Biochemist: The target is a putative resolvase, possibly just one domain of it, and the binder is a nanobody, with each chain numbered straight through from its first residue.
Target: MGIILGYARTSTSKQDIDNQIIALKEAGVLPENIFYDEGVSGLTLAKNRKAFKKVYEMIQNGEVDRLYVFELSRIGRSSAETLQLFIDIELKGVQIISLSPNEAWTKLVDENMKGIRNIFVSMFAWFADIEKKSLSERTKLGQERARKEGKKIGRPESEPDKKEYNKLKATGLKPAQIARVMQIPPSTLYKWVDRWEEEERIKRNQEL
Starting binder: EVQLVESGGGLVQAGGSLRLSCVASGITIEDHQMAWYRQPPGNERDWVATILGSILYPADSVKGRFTVSRDNAKNTLYLQMNSLEPEDTATYYCWDRRDRIWGQGTLVTVSS

A model of the two together, with the target as the first chain:
Amino acid sequence: MGIILGYARTSTSKQDIDNQIIALKEAGVLPENIFYDEGVSGLTLAKNRKAFKKVYEMIQNGEVDRLYVFELSRIGRSSAETLQLFIDIELKGVQIISLSPNEAWTKLVDENMKGIRNIFVSMFAWFADIEKKSLSERTKLGQERARKEGKKIGRPESEPDKKEYNKLKATGLKPAQIARVMQIPPSTLYKWVDRWEEEERIKRNQEL
Amino acid sequence: EVQLVESGGGLVQAGGSLRLSCVASGITIEDHQMAWYRQPPGNERDWVATILGSILYPADSVKGRFTVSRDNAKNTLYLQMNSLEPEDTATYYCWDRRDRIWGQGTLVTVSS
């Protein structure tokens, strides 16, 4: 016999979390079974959210029958994470029910439509696996092309102000402190410093 | 009476294999979403694998070593466990999502 849980999350508004809790109660979730993460940044991974971690542990243990959420985006911080968590939780036997009208299909009880929901879960799991593989392959290909073209992996680099760097260096600051003052990542600054030094060597007709 | 009954547990050496059975009575489990869970001694119950239709979804810890299958004529779900490790020692439970029924469990002990 499994528990019916509710989960709510927001990083921005106390009023918003209260509205979610009210909606969960109106859906019939007992107050003691409502878990929530308040004031948590959307950048925080689901597994690191305190209340969600507890909910997930109960799911992992097979204790939960249904999980109510205000909308599916409450369980993950991105569409990809939400899809993966949705599939993972459903495969552990928990029906996720969204109170959002646009997600009413989550309320379908598997009596007359059991095969349809199972097909959706299987297709979503398959798509999630494909998306993981495709992303990994695109990342490797992009890195390989960037190396062949002599490009830096990631964003196109912009040259920092060499004059400002030399000025700050003359004051006795260490390279990491200079990077902080110039508001650029230390690795970016170090790469450009190496380039500037190499350019000076080439200009003098030295080889390194 | 509706029940799931696991069997096939026992003592096995590391690297060995076992096949667990879960016989359903009072219900038909054909095409149900079924799962195996396990509870190590002194620890919480943990998900092992789910079978949905003919597709297997294993936990990372057992991927490639455990497989799940079913025989609809015998109304039975199987868990084939290969390359067993001492960490696989647990009571194994069969679970039927549709009817939300648990079996009583069967103990598997893997010695080093």
């Amino acid at each position: 016999m499994g528990i019916i849980l509710g989960y709510a999350r927001t990083s921005t508004s106390k009023q918003d979390i209260d509205n979610q809790i009210i909606a969960l109660k109106e859906a019939g979730v007992l107050p003691e079974n409502i878990f929530y993460d308040e004031g948590v940044s959307g950048l925080t991974l689901a597994k690191n959210r305190k209340a969600f971690k507890k909910v997930y542990e109960m799911i992992q243990n097979g204790e939960v029958d249904r999980l109510y959420v205000f909308e599916l985006s409450r369980i993950g911080r991105s569409s990809a994470e939400t899809l993966q968590l949705f599939i993972d939780i459903e495969l552990k036997g928990v029906q996720i029910i969204s109170l959002s009208p646009n997600e009413a299909w989550t309320k379908l009880v598997d009596e007359n439509m059991k095969g349809i929901r199972n097909i959706f879960v299987s297709m979503f799991a398959w798509f999630a696996d494909i998306e993981k593989k495709s992303l990994s392959e695109r990342t490797k290909l992009g890195q390989e092309r960037a190396r062949k073209e002599g490009k830096k992996i990631g964003r196109p680099e912009s040259e920092p102000d060499k004059k400002e760097y030399n000025k700050l260096k003359a004051t006795g600051l260490k390279p990491a402190q200079i990077a902080r003052v110039m508001q650029i990542p230390p690795s970016t600054l170090y790469k450009w410093v190496d380039r500037w030094e190499e350019e000076e060597r080439i200009k003098r007709n030295q080889e390194l | 009476e509706v029940q799931l009954v696991e069997s096939g547990g026992g003592l096995v050496q590391a690297g060995g294999s076992l096949r667990l059975s879960c016989v359903a009575s009072g219900i038909t489990i054909e095409d149900h979403q079924m799962a195996w869970y396990r509870q190590p001694p002194g620890n919480e119950r943990d998900w092992v694998a789910t079978i949905l239709g003919s597709i297997l979804y294993p936990a990372d810890s057992v991927k490639g070593r455990f497989t799940v299958s079913r025989d609809n004529a015998k109304n039975t779900l199987y868990l084939q466990m290969n390359s067993l490790e001492p960490e696989d020692t647990a009571t194994y439970y069969c679970w039927d999502r549709r009817d939300r029924i648990w079996g009583q469990g069967t103990l598997v002990t893997v010695s080093s």

Structural biologist: Everything we say about structure or binding is computed: a structure prediction model scores each variant's interface, and nothing has been measured.

Biochemist: Take T50S first. T50, in CDR2, hydrogen-bonds through its side chain to the backbone of the target's L91 and rests against that leucine. Does T50S render the binder less effective at binding the target?

Structural biologist: Yes, less effective, by prediction. The model finds no settled position for S50. Serine keeps the hydroxyl but drops a methyl group, so the likely loss is nonpolar contact with L91.

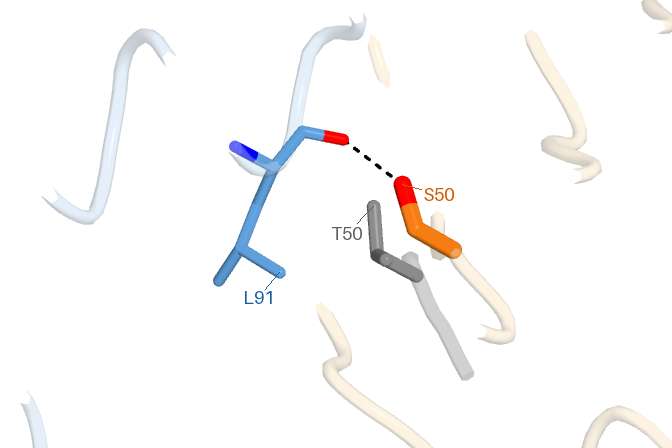
Close-up of T50S beside the target's L91, with the old side chain in gray, the new one in orange and the target's residues in blue. In every panel, a dashed line is a polar contact in that particular model; only those that persist from model to model count as bonds in the text.

Biochemist: Next is L52F, also in CDR2. L52 lies against N118, V121 and S122 on the target. What's the predicted effect on binding?

Structural biologist: Negative, and strongly so. F52 isn't placed with any confidence. The ring is larger than leucine's side chain, so it is probably too bulky for this spot, even though it is just as nonpolar.

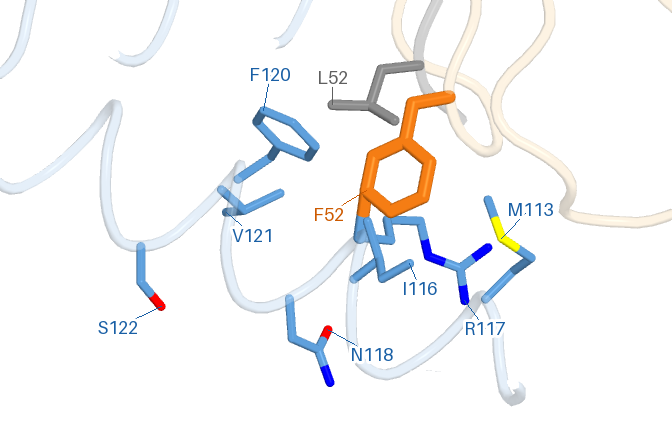
Close-up of L52F with the target's M113, I116, R117, N118, F120, V121 and S122.

Biochemist: R98E reverses a charge in CDR3. R98 sits against the target's K114, one positive charge near another. Is the substitution predicted to be harmful or helpful to the complex?

Structural biologist: Harmful, though less drastically than L52F. E98 still touches K114, and the binder's R97 picks up a salt bridge with the target's D65. But Q33 loses its hydrogen bond to the backbone of L91, and R45 loses its own to the backbone of N61. The target's D110 and E111 are also close by, so a negative charge here may be repelled.

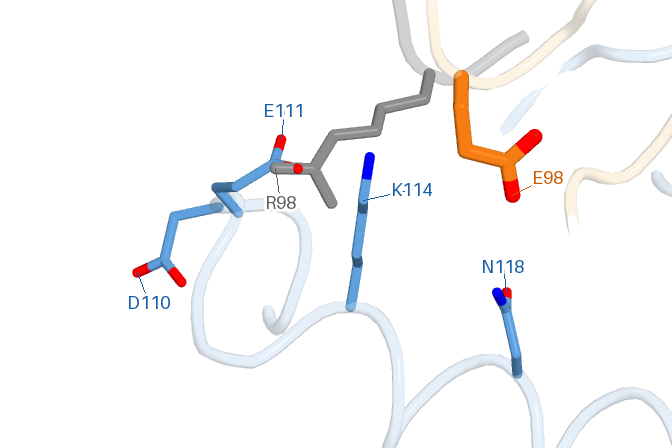
Close-up of R98E with the target's D110, E111, K114 and N118.

Biochemist: Now R97I, in CDR3. R97 forms a salt bridge with the target's E90, hydrogen-bonds to that residue's backbone and lies against G93, with the target's R117 nearby. How does R97I alter the way the binder recognises the target?

Structural biologist: Recognition worsens greatly in the prediction, and I97 has no reliable position. Isoleucine is uncharged and can't form hydrogen bonds through its side chain, so it can't replace what arginine gives E90.

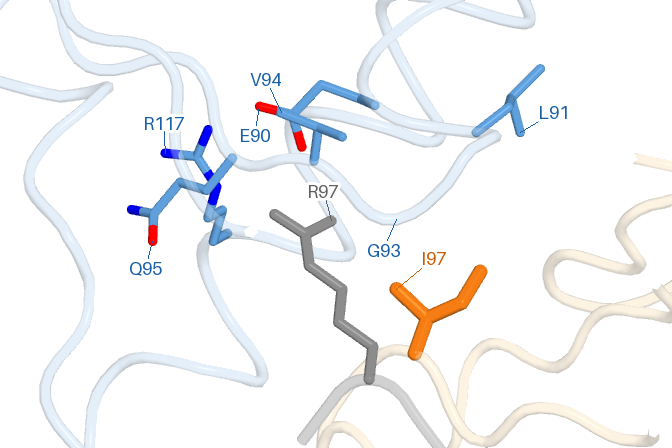
Close-up of R97I with the target's E90, L91, G93, V94, Q95 and R117.

Biochemist: Y57W is back in CDR2, where Y57 rests on the target's L91 and A125. Is the variant expected to bind more tightly or more loosely than the incumbent?

Structural biologist: Much more loosely. W57 doesn't settle in the model. It is still aromatic, so aromaticity alone doesn't seem to be enough; tryptophan's extra bulk may be the problem.

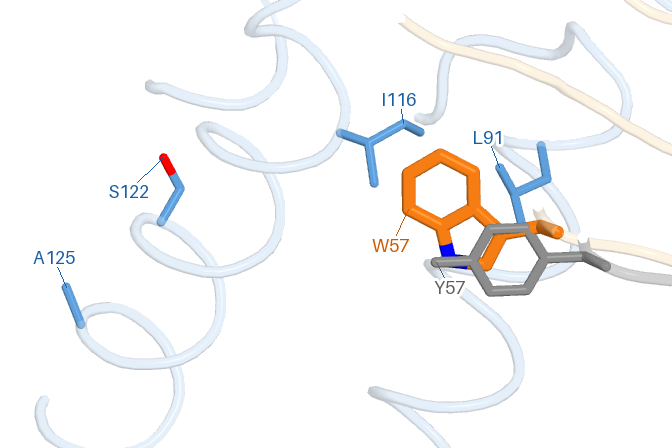
Close-up of Y57W with the target's L91, I116, S122 and A125.

Biochemist: R100N, in CDR3. R100 makes a salt bridge with the target's D65 and lies against it, with the target's R66 close by. Is the variant predicted to be less effective than the incumbent?

Structural biologist: Yes, far less effective. N100 has no dependable placement. Asparagine is polar but shorter and uncharged, so the salt bridge with D65 can't form.

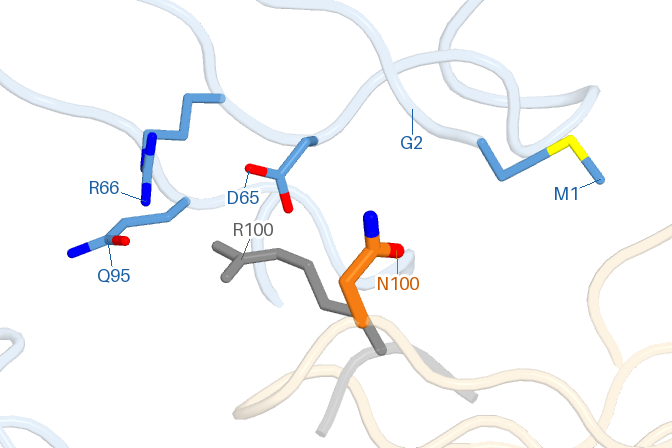
Close-up of R100N with the target's M1, G2, D65, R66 and Q95.

Biochemist: Y57D puts an acid where Y57 touches L91 and A125. The predicted effect?

Structural biologist: Negative, again by a wide margin. D57 is left without a confident position. A small charged group is a poor partner for two nonpolar side chains.

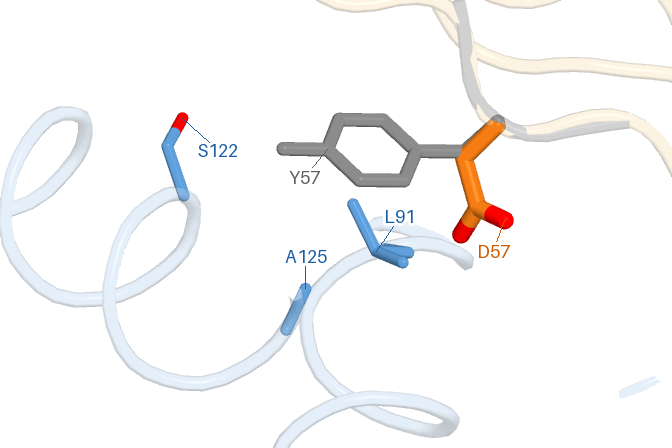
Close-up of Y57D, the variant laid onto the earlier design's pose, with the target's L91, S122 and A125.

Biochemist: R97W returns to the arginine that pairs with E90 and lies against G93. Harmful or helpful, by the model's reckoning?

Structural biologist: Harmful, and severely. W97 isn't confidently placed either. Like isoleucine, tryptophan carries no charge to pair with E90, and its large aromatic surface doesn't appear to compensate.

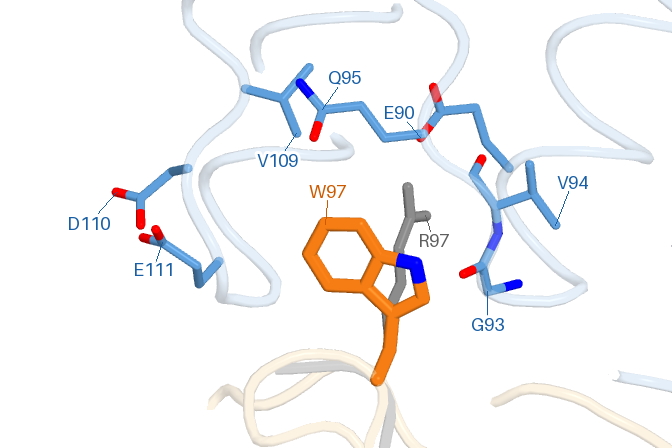
Close-up of R97W with the target's E90, G93, V94, Q95, V109, D110 and E111.

Biochemist: H32R is in CDR1, where H32 has no steady contact with the target. How does this one alter recognition?

Structural biologist: Recognition improves a great deal in the prediction, so H32R is carried forward. Yet R32 makes no steady contact either. Elsewhere, R100 gains a hydrogen bond to the backbone of G93 and is no longer crowded by R66, while D46 no longer rests on Q60. Those shifts are modest, and the contacts don't really explain so large a gain.

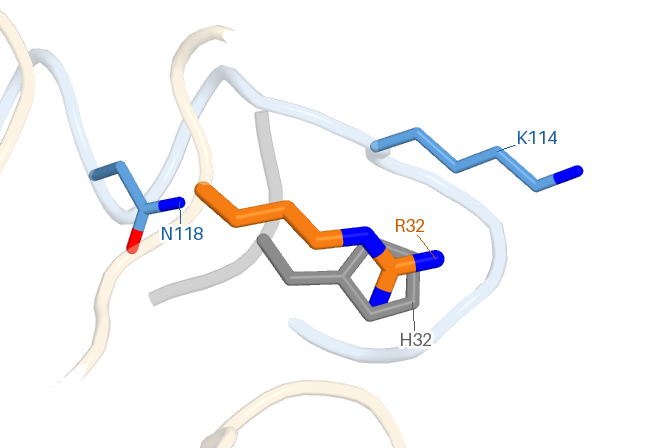
Close-up of H32R with the target's K114 and N118.

Biochemist: So the incumbent now has R32. In it, Y57 hydrogen-bonds to the target's D88 and rests on D88 and L91. With Y57R, is binding expected to be tighter or looser?

Structural biologist: Much looser. A positive charge near D88 sounds attractive, but R57 never finds a stable place in the model. Arginine lacks the aromatic ring that tyrosine lays on L91, and any attraction to D88 evidently doesn't make up for it.

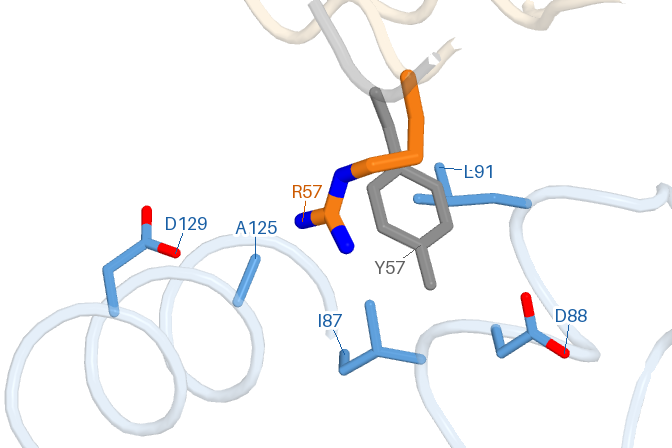
Close-up of Y57R with the target's I87, D88, L91, A125 and D129.

Biochemist: Y57W again, this time in the R32 background, where Y57 contacts D88 and L91. Does it render the binder less effective?

Structural biologist: Yes, far less effective by prediction, just as in the starting design. W57 is again unsettled. Tryptophan is bulkier and has no hydroxyl, and either difference could matter.

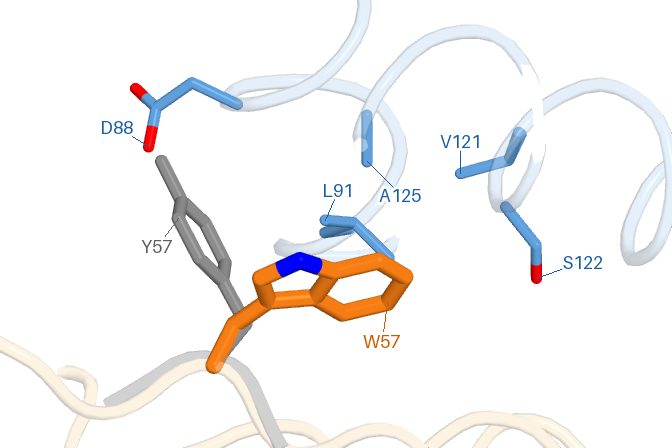
Close-up of Y57W, the variant laid onto the earlier design's pose, with the target's D88, L91, V121, S122 and A125.

Biochemist: And Y57N, at the same D88 and L91 contacts? In a word?

Structural biologist: Negative, with another large predicted drop. N57 has no trustworthy position. Asparagine can hydrogen-bond, but it is small and has no ring to cover L91.

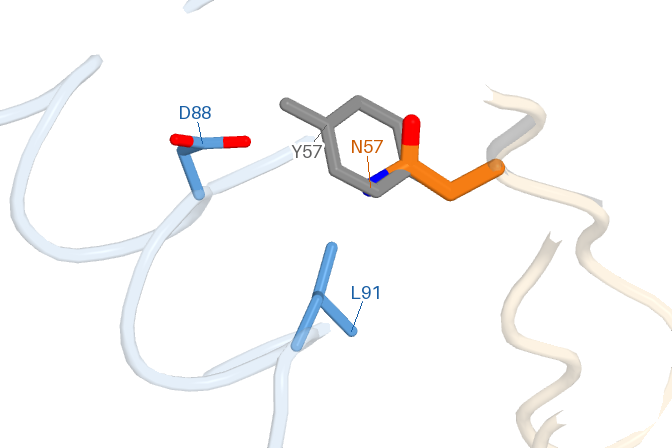
Close-up of Y57N, the variant laid onto the earlier design's pose, with the target's D88 and L91.

Biochemist: Q33H moves to CDR1. The side chain of Q33 hydrogen-bonds to the backbone of the target's E90 and L91. Is the change predicted to harm or help the complex?

Structural biologist: It harms it badly. H33 isn't held in any clear position. Histidine can hydrogen-bond too, but its rigid ring has a different shape from glutamine's flexible amide chain, so it probably can't serve both backbone sites.

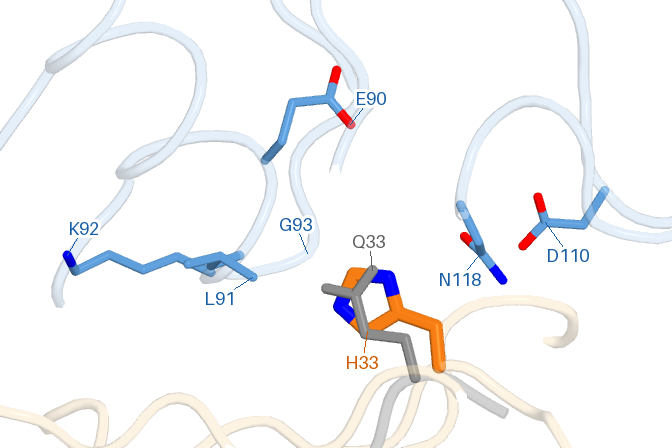
Close-up of Q33H with the target's E90, L91, K92, G93, D110 and N118.

Biochemist: L52V trims the CDR2 leucine, which in the incumbent rests against the target's N118. How does recognition change?

Structural biologist: It improves, plainly though less dramatically than with H32R, and the substitution is kept. V52 now lies against the target's M113. The smaller side chain stays nonpolar and probably fits more easily, which agrees with the poor prediction for the larger phenylalanine.

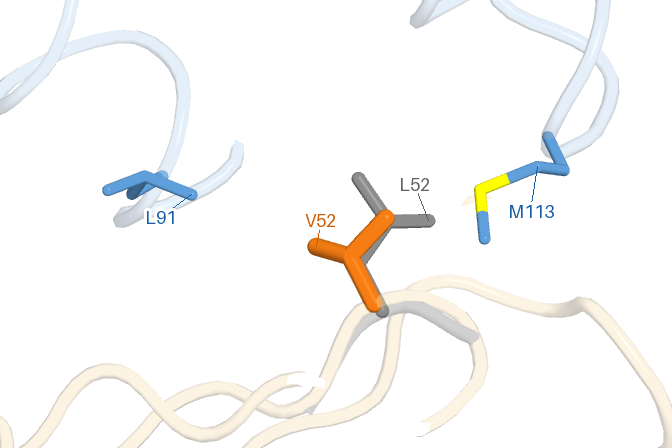
Close-up of L52V, the old binder laid onto the new pose, with the target's L91 and M113.

Biochemist: With R32 and V52 both in place, R98 hydrogen-bonds to the backbone of the target's E111 and lies against that residue. Does R98H bind more tightly or more loosely?

Structural biologist: Neither; it is predicted to bind about as well, so the incumbent keeps R98. H98 has only a slight contact with D110. The arginine's contacts with E111 therefore seem to add little, and losing them costs nothing noticeable.

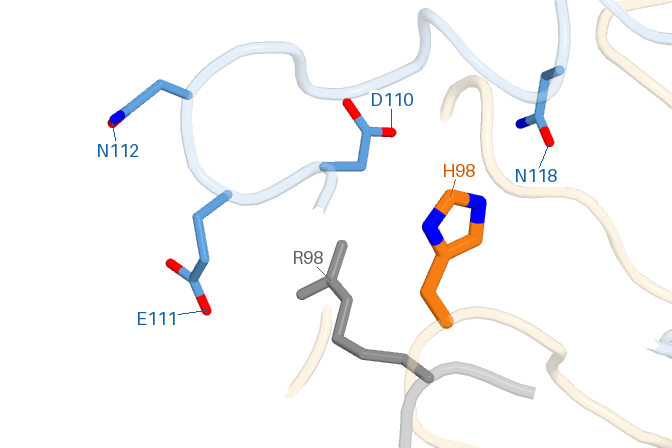
Close-up of R98H with the target's D110, E111, N112 and N118.

Biochemist: Which design stands as the overall best?

Structural biologist: The one carrying H32R and L52V. It is predicted to be far better than the starting binder, though the model is only moderately confident in its interface.
Best design: EVQLVESGGGLVQAGGSLRLSCVASGITIEDRQMAWYRQPPGNERDWVATIVGSILYPADSVKGRFTVSRDNAKNTLYLQMNSLEPEDTATYYCWDRRDRIWGQGTLVTVSS

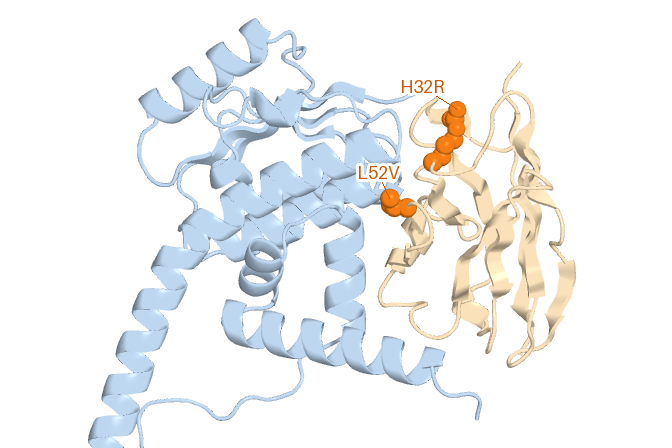
The whole final complex, with the target in pale blue, the binder in pale orange and the side chains that differ from the start as orange spheres.

Biochemist: What does this target want from a binder, then?

Structural biologist: The predictions favor a long, positively charged side chain at 97 and at 100, to pair with the target's acids: E90 for R97, D65 for R100. The uncharged replacements tried there all fare much worse. At 33 they favor glutamine, which reaches the backbone of E90 and L91.

Biochemist: And CDR2?

Structural biologist: Position 57 favors tyrosine, whose ring covers L91 and whose hydroxyl suits a polar neighbor; tryptophan, arginine, aspartate and asparagine all do badly. Position 50 favors threonine over serine. Position 52 favors a compact nonpolar side chain, valine over leucine, and phenylalanine is best avoided.

Biochemist: That leaves 98 and 32.

Structural biologist: Position 98 tolerates arginine or histidine, but a negative charge looks unwise near D110 and E111. Arginine at 32 is strongly favored over histidine, for reasons the contacts don't show. The framework residues Y37, R45, D46 and W47 also touch the target, around N61, Q60 and K92, but no substitution tests them, so their importance remains open.